A minibinder against a halobacterial Schlafen AlbA-2 domain

The binder covered a surface made of the target's N-terminal segment, one face of an acidic helix and a neighbouring strand. The target was a Schlafen AlbA-2 domain-containing protein from Halobacteria, and the binder had 70 residues. All structures and binding effects described here were predicted by computation, and none was measured.

Target sequence: MSWSDEPPEDRLEEPTIREIIERGRSETIEFFPSIPEKEDDLAREACGIGNHKGGVILVGVNSSGEIKDISETDAIFDRVAEILEDLIEPSLRYVMHVYEIDGENFLLIRIKKFSNIPLAMNRRFYLRKSKKSRPIPPSTVRDLFDSKSNDG

Starting binder: MVRLENGILYIYTEAGPPVFDLEKFSKSEAYEAYEELKDNPELLNKLVEYGREYYPSVYYNLKKIIRREQ

Here is the predicted structure of the unmutated complex.
Amino acid sequence: MSWSDEPPEDRLEEPTIREIIERGRSETIEFFPSIPEKEDDLAREACGIGNHKGGVILVGVNSSGEIKDISETDAIFDRVAEILEDLIEPSLRYVMHVYEIDGENFLLIRIKKFSNIPLAMNRRFYLRKSKKSRPIPPSTVRDLFDSKSNDG
Amino acid sequence: MVRLENGILYIYTEAGPPVFDLEKFSKSEAYEAYEELKDNPELLNKLVEYGREYYPSVYYNLKKIIRREQ
């Protein structure tokens, strides 16, 4: 039994990460200083970003862009995976890694745009607009399925 | 025989290989892959570690099954 040693290169370079942090929260960038006590908040924003353009979520960065060193990085990784896998349907397409900048650790989640069927969190569809994800009204859900009608 | 190339996992059987696209790996794919690989725990753990780096859904869903069965 064997397998190839040609995995994809999915890690970001440090200058790119610094640029993301400097640009700040937007339609494609969200920060959490830690895993929120209401875990739905993390899943909702991941869902909304995936339904929009894709983007990134940083866990261990506060709202002003300061990196807050997270401890227990393996436990944080596992808990974020649990939140995203258990709360979002269908499965989110993402990759995530722990990064270290200036001796401080944080988790960066790269979320791919979901192109076919809207992602749901707790049976509701969310879309990221500006700096917050909001429920998608039924007419907007129809438009996402009928993308041609939006252009017509 | 098991082979992993470009995110596609091949598990060769008499009826031909079950094929898993790791980009589209959910709970049902994890159960199926576990059933094919459970008698080779070294390879199963290797797939889990590969998932942690490149495919977190593979990592989480397989790790959860492995822990439940232990």
């Amino acid at each position: 039994m064997s397998w190839s040693d040609e995995p994809p290169e999915d890690r970001l370079e440090e200058p790119t990460i610094r640029e993301i942090i400097e640009r700040g929260r937007s339609e494609t960038i969200e920060f959490f200083p830690s895993i929120p006590e209401k875990e739905d908040d993390l899943a909702r924003e991941a869902c909304g970003i995936g339904n929009h353009k894709g983007g990134v979520i940083l866990v261990g960065v506060n709202s002003s862009g300061e990196i807050k060193d997270i401890s227990e990085t393996d436990a944080i990784f596992d808990r974020v995976a649990e939140i995203l896998e258990d709360l979002i349907e269908p499965s989110l397409r993402y990759v995530m890694h722990v990064y270290e900048i200036d001796g401080e650790n944080f988790l960066l989640i790269r979320i791919k745009k979901f192109s076919n069927i809207p992602l749901a969190m707790n049976r509701r569809f969310y879309l990221r607009k500006s700096k917050k994800s909001r429920p998608i009204p039924p007419s907007t859900v129809r438009d996402l399925f009928d993308s041609k009608s939006n252009d017509g | 025989m098991v082979r992993l190339e470009n995110g596609i996992l091949y598990i060769y059987t008499e009826a031909g290989p079950p094929v898993f696209d790791l980009e589209k790996f959910s709970k049902s794919e994890a159960y199926e892959a576990y059933e094919e690989l459970k008698d080779n725990p070294e390879l199963l753990n290797k797939l889990v570690e590969y998932g942690r780096e490149y495919y977190p859904s593979v990592y989480y869903n397989l790790k959860k099954i492995i822990r439940r069965e232990q």

Each mutant was made from the best design so far, called the incumbent, and compared with it. All replacements were in the binder.

1. E53→M, in the binder's second helix, gave a far poorer predicted binder. The glutamate had formed a salt bridge with target R11 and a backbone hydrogen bond to target H97. The mutant could not be placed reliably on the target, perhaps because neutral methionine offered the arginine no countercharge.

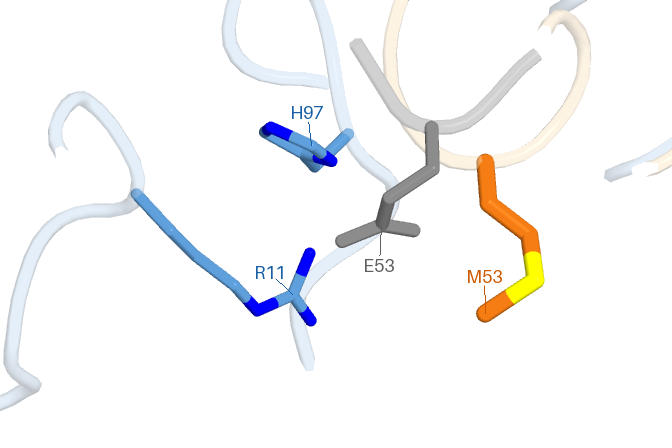
E53→M beside target R11 and H97, with the old side chain in gray, the new one in orange and target residues in blue. In every panel, a dashed line is a polar contact in that particular model; some don't hold up in repeat predictions, and the text doesn't count them.

2. K46→R, also in the second helix, left predicted binding about the same. Lysine and arginine both lay against target W3, as long cationic side chains often do with an indole ring. The starting design remained the incumbent.

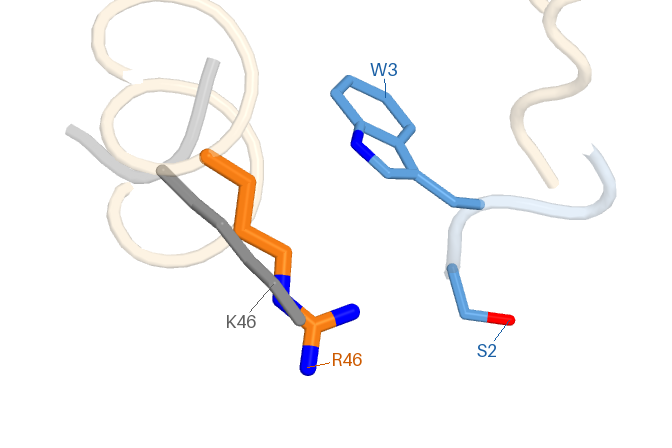
K46→R with target S2 and W3.

3. R52→Y and P56→V were made together, and the predicted effect was strongly negative. In the second helix, R52 had paired with target D74 and rested on F77; in the third, P56 had sat against target Y94 and V95. No dependable binding arrangement emerged. Tyrosine could not supply the salt bridge, but the cost could not be divided between the replacements.

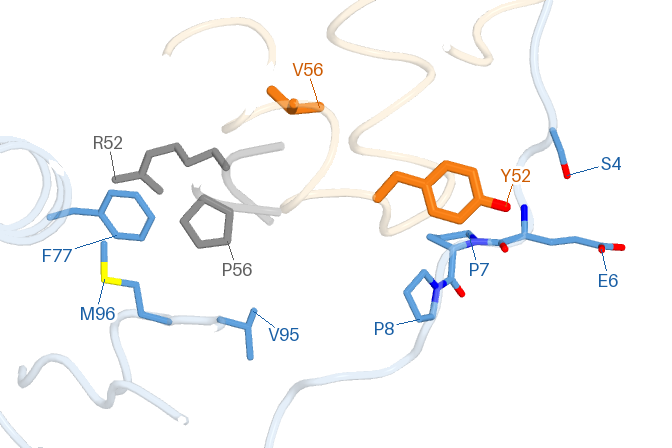
R52→Y and P56→V overlaid on the incumbent's pose, with target residues including F77, V95 and M96.

4. E5→S, in the binder's first strand, made a better predicted binder. Both side chains only grazed target S4, so the contacts did not explain the gain. Removing a negative charge near the target's acidic N-terminal segment may have helped. This mutant became the incumbent.

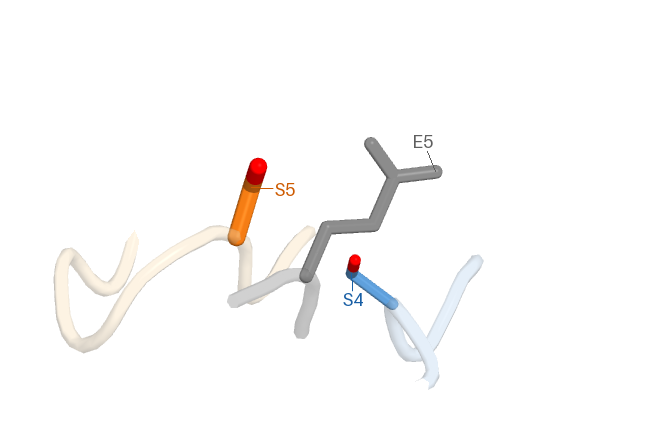
E5→S next to target S4.

5. For E23→D, in a binder loop, the predicted effect was neutral. Glutamate had formed a salt bridge with target K112, whereas the shorter aspartate paired with target R93. Either basic neighbour apparently served, and E23 was kept.

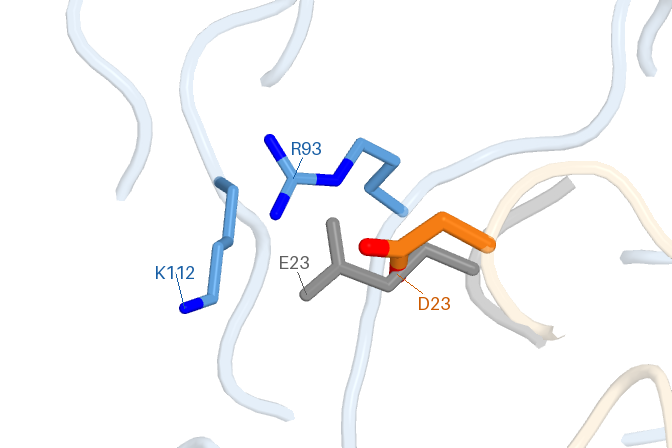
E23→D with target R93 and K112.

6. P56→K had a large negative predicted effect. The incumbent's proline nestled against Y94, V95 and M96 of the target strand, and with lysine the position of the binder became uncertain. A long, charged side chain was probably a poor substitute for a compact ring on this nonpolar patch.

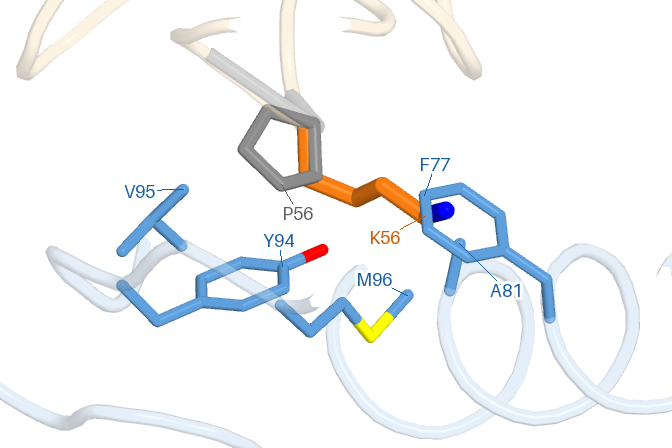
P56→K overlaid on the incumbent's pose, with target F77, A81, Y94, V95 and M96.

7. The mutant combining P56→V and Y59→L, both in the third helix, was a much poorer predicted binder. It docked differently, with valine touching target F77 and Y94 in place of proline's run along Y94, V95 and M96. Y59 had lain against target F77 and D78 and hydrogen-bonded to D78, while leucine, lacking both ring and hydroxyl, found no lasting partner. Keeping both positions hydrophobic was not enough, though neither replacement was tested alone.

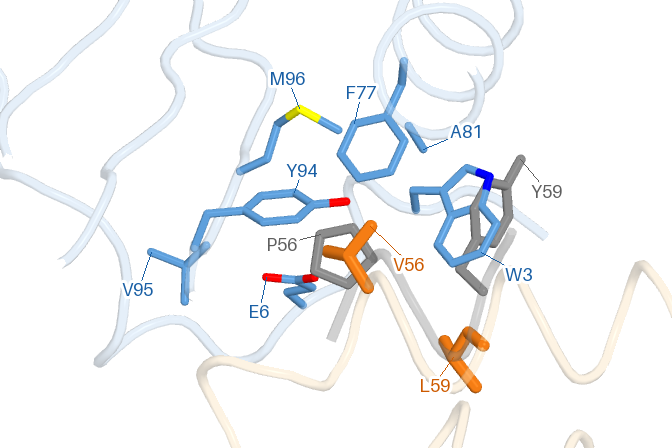
P56→V and Y59→L among target residues including F77, A81, Y94, V95 and M96.

8. With L4→H, in the first strand, the predicted effect was sharply negative. Leucine had leaned on target W3 while its backbone paired with that of target S2 and S4. Histidine still met W3 and hydrogen-bonded to the S4 backbone, but the backbone-to-backbone pairing was gone. Farther off, binder E53 lost a hydrogen bond to target H97, and binder P56 picked up target F77. The polar ring seemed to support the paired strands less well than leucine.

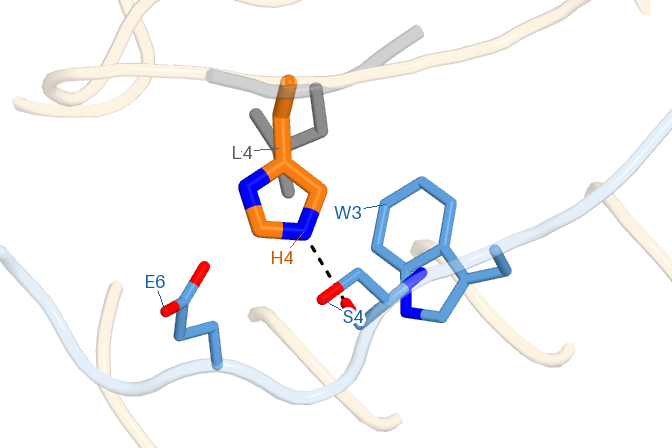
L4→H with target W3, S4 and E6, the incumbent overlaid on the mutant's pose.

9. L4→T produced a far poorer predicted binder. The strand pairing slid along, so that threonine bonded to the backbone of target S4 and E6 and touched D5 instead of W3. Binder V2 took up target W3 and S4, and binder R3 also reached S4, but binder E53 lost a hydrogen bond to target H97. The new contacts evidently did not compensate, possibly because threonine offered too little nonpolar surface beside the tryptophan.

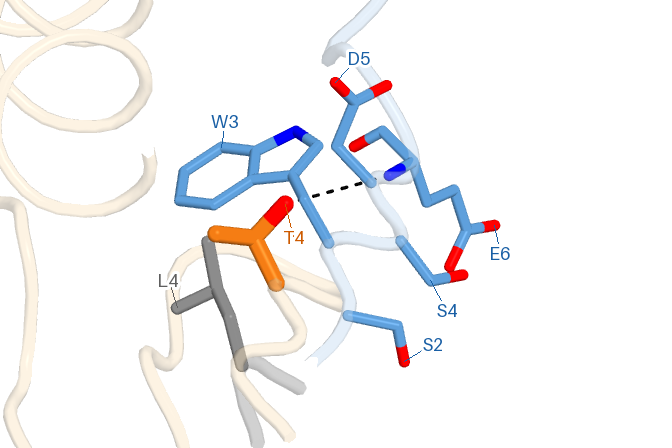
L4→T alongside target S2, W3, S4, D5 and E6.

10. L4→I with S57→G had a positive predicted effect. Isoleucine paired with the backbone of target S4 and E6, and binder V2 gained target W3 and S4, much as with threonine. Isoleucine, however, held on to W3 while also touching D5, and its branched, hydrophobic side chain plausibly suited a strand. In the third helix, glycine gave up serine's hydrogen bond to target E85 and only brushed E85 and Y94. Neither replacement could be credited separately, and both passed into the new incumbent.

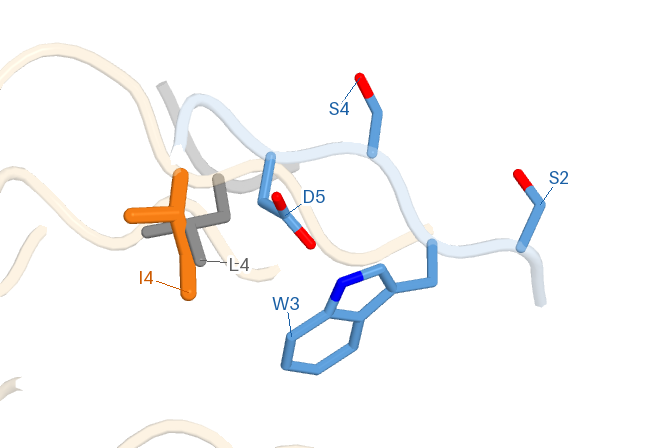
L4→I with target S2, W3, S4 and D5.

11. S5→Y together with K46→I yielded a poorer predicted binder. In this incumbent, S5 hydrogen-bonded to target E6; tyrosine rested on target D5 instead. Isoleucine at 46 did not keep lysine's contact with target W3. Binder V2 and I4 also lost backbone bonds to the target, although I4 still touched target S4. Either replacement might have loosened the strand pairing.

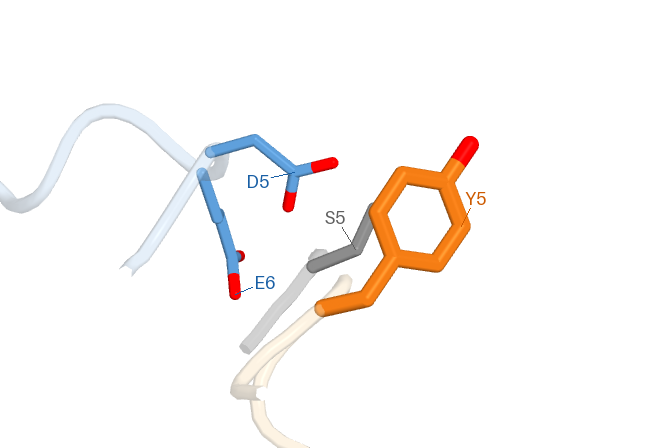
S5→Y near target D5 and E6.

12. The predicted effect of V2→R, in the first strand, was strongly negative. Valine had covered target W3 and paired with the backbone of S2 and S4, whereas arginine touched only M1. Binder I4 lost its backbone pairing and its contact with target D5 as well. New contacts from binder P56 to target F77 and binder Y60 to target D86 did not make up for this. A small, strand-favoring hydrophobe appeared to anchor this end of the pairing.

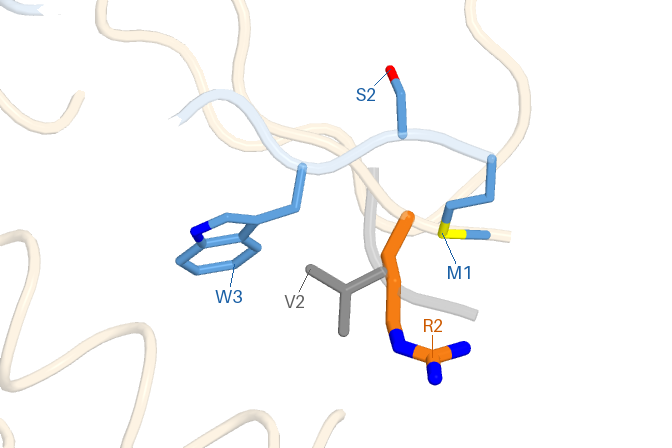
V2→R with target M1, S2 and W3.

13. K46→R, tried on the current incumbent, made no appreciable difference to predicted binding. Arginine lay on target W3 just as lysine had, and binder N40 gained a contact with target M1. The two basic residues again looked interchangeable, and lysine stayed.

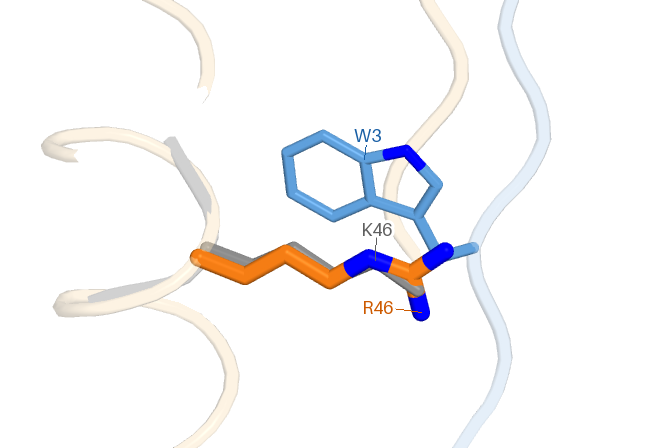
K46→R beside target W3.

14. F25→L and Y55→R, both in binder loops, gave a poorer predicted binder. Neither residue at 25 had a steady target partner, and arginine lost tyrosine's faint touch on target P8. Elsewhere, binder Y54 and P56 gained target D10 and F77, respectively, while binder I4 lost target D5 and E6, and binder S5 its bond to E6. The local contacts explained little; the aromatic residues may have supported the binder's own fold.

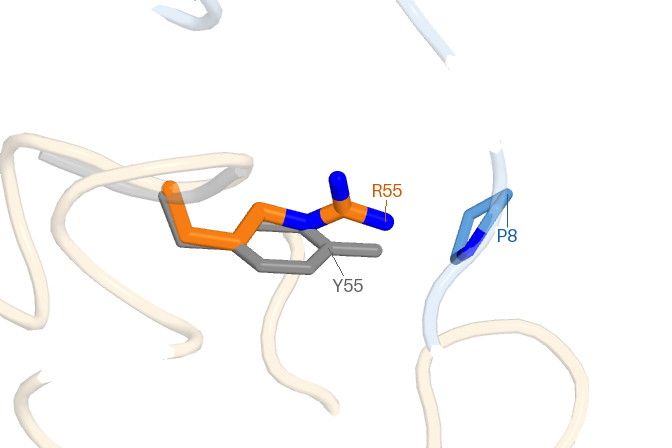
Y55→R near target P8.

15. I4→D was a much poorer predicted binder. Isoleucine's contacts with target W3 and D5 and its backbone pairing vanished, and aspartate formed nothing stable in their place. The binder shifted, its P56 reaching target F77 while its V2 and S5 lost their hydrogen bonds to the target. Aspartate favors strands poorly and may also have been repelled by target D5 and E6.

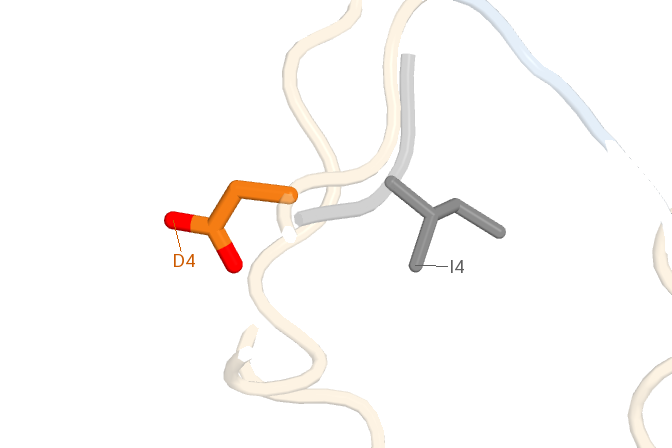
I4→D, with the incumbent overlaid on the mutant's pose and no target residue near enough to draw.

16. For P56→D the predicted effect was large and negative. Proline's fit against target Y94, V95 and M96 gave way to a complex with no trustworthy arrangement. Since charges of both signs had fared badly here, as had the mutants containing valine, the site probably favored proline's particular shape and backbone constraint.

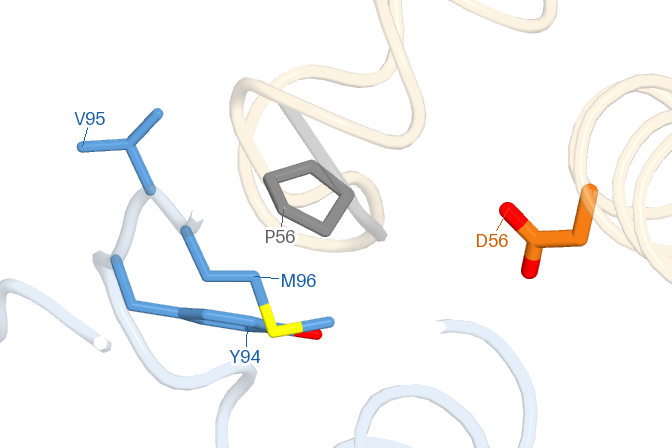
P56→D overlaid on the incumbent's pose, with target Y94, V95 and M96.

17. Y60→A and N61→S, neighbours in the third helix, had a negative predicted effect. Tyrosine had spanned A81, E82 and E85 of the target helix and hydrogen-bonded to D86; alanine reached only A81. Serine formed a hydrogen bond to target E85, which asparagine had merely skimmed, and binder K64 gained a salt bridge with target D86. Loss of the broad aromatic surface probably outweighed these gains, although the replacements were not separated.

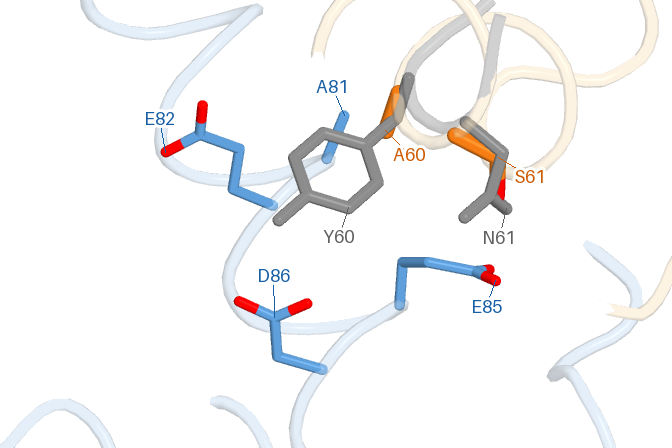
Y60→A and N61→S facing target A81, E82, E85 and D86.

18. N61→H alone gave a better predicted binder. Where asparagine had scarcely reached target E85, histidine both hydrogen-bonded to it and lay against it. An imidazole can donate a hydrogen bond to a carboxylate while offering a flat face for packing, which likely accounted for the gain. The mutant became the incumbent.

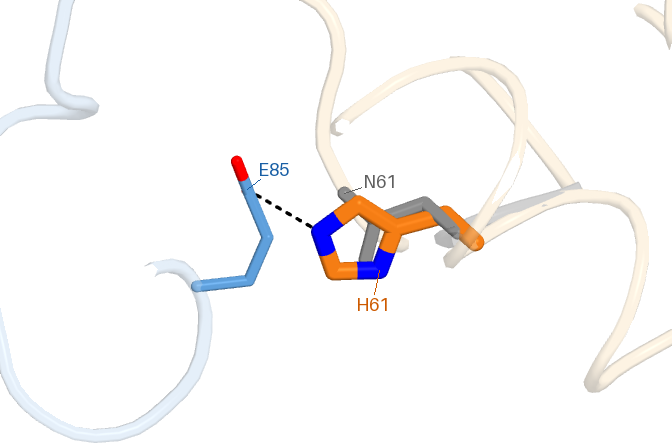
N61→H next to target E85.

19. L47→E with E53→D, both in the second helix, made a far poorer predicted binder. L47 had covered target W3, and E53 had engaged target R11 through a salt bridge and H97 through hydrogen bonds. The mutant had no well-defined placement. A charge beside the tryptophan or an acid too short to reach its partners could each have been responsible.

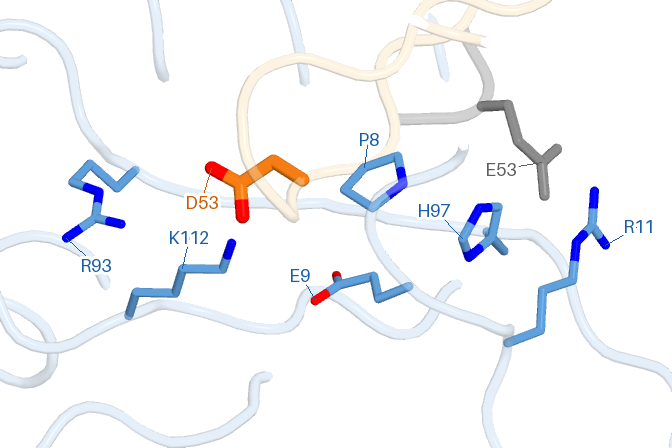
E53→D overlaid on the incumbent's pose, with target residues including R11, R93 and H97.

The best design overall was mutant 18, which carried L4→I, E5→S, S57→G and N61→H. It was a far better predicted binder than the starting design, and its interface was modelled with confidence.

Final binder: MVRISNGILYIYTEAGPPVFDLEKFSKSEAYEAYEELKDNPELLNKLVEYGREYYPGVYYHLKKIIRREQ

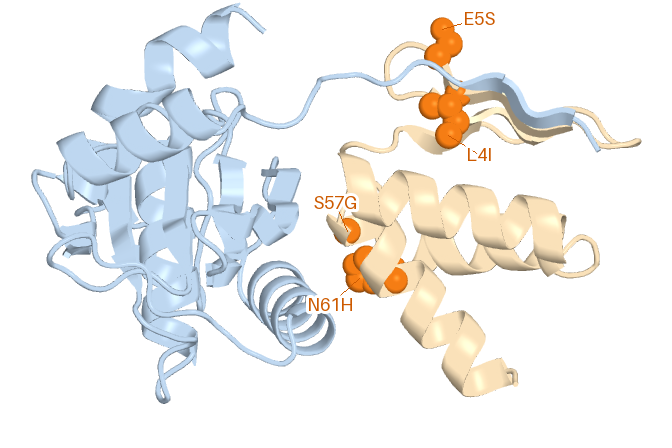
The whole final complex, with the target in pale blue, the binder in pale orange and side chains that differ from the start as orange spheres.

At the target's N-terminal segment, the predictions favored a binder strand paired backbone to backbone, with aliphatic V2 and I4 against target W3 and a small serine at 5. Binder L43, L47 and Y50 also surrounded that tryptophan, along with either lysine or arginine at 46. Arginine at 2 and polar or charged residues at 4 were disfavored.

Across the middle of the site, the predictions favored glutamate at 53 for target R11 and H97, and proline at 56 for target Y94, V95 and M96. Every mutant that changed either position was a far poorer predicted binder. At 23, either acidic residue served.

Along the acidic helix, the best modelled interface used binder R52 and K63 for salt bridges to target D74 and D78, the tyrosines at 59 and 60 for packing and hydrogen bonds, and histidine at 61 for target E85. The predictions argued against shrinking those tyrosines, though that evidence came only from paired replacements. More generally, they disfavored giving up a well-fitted hydrophobic contact in exchange for added polar ones.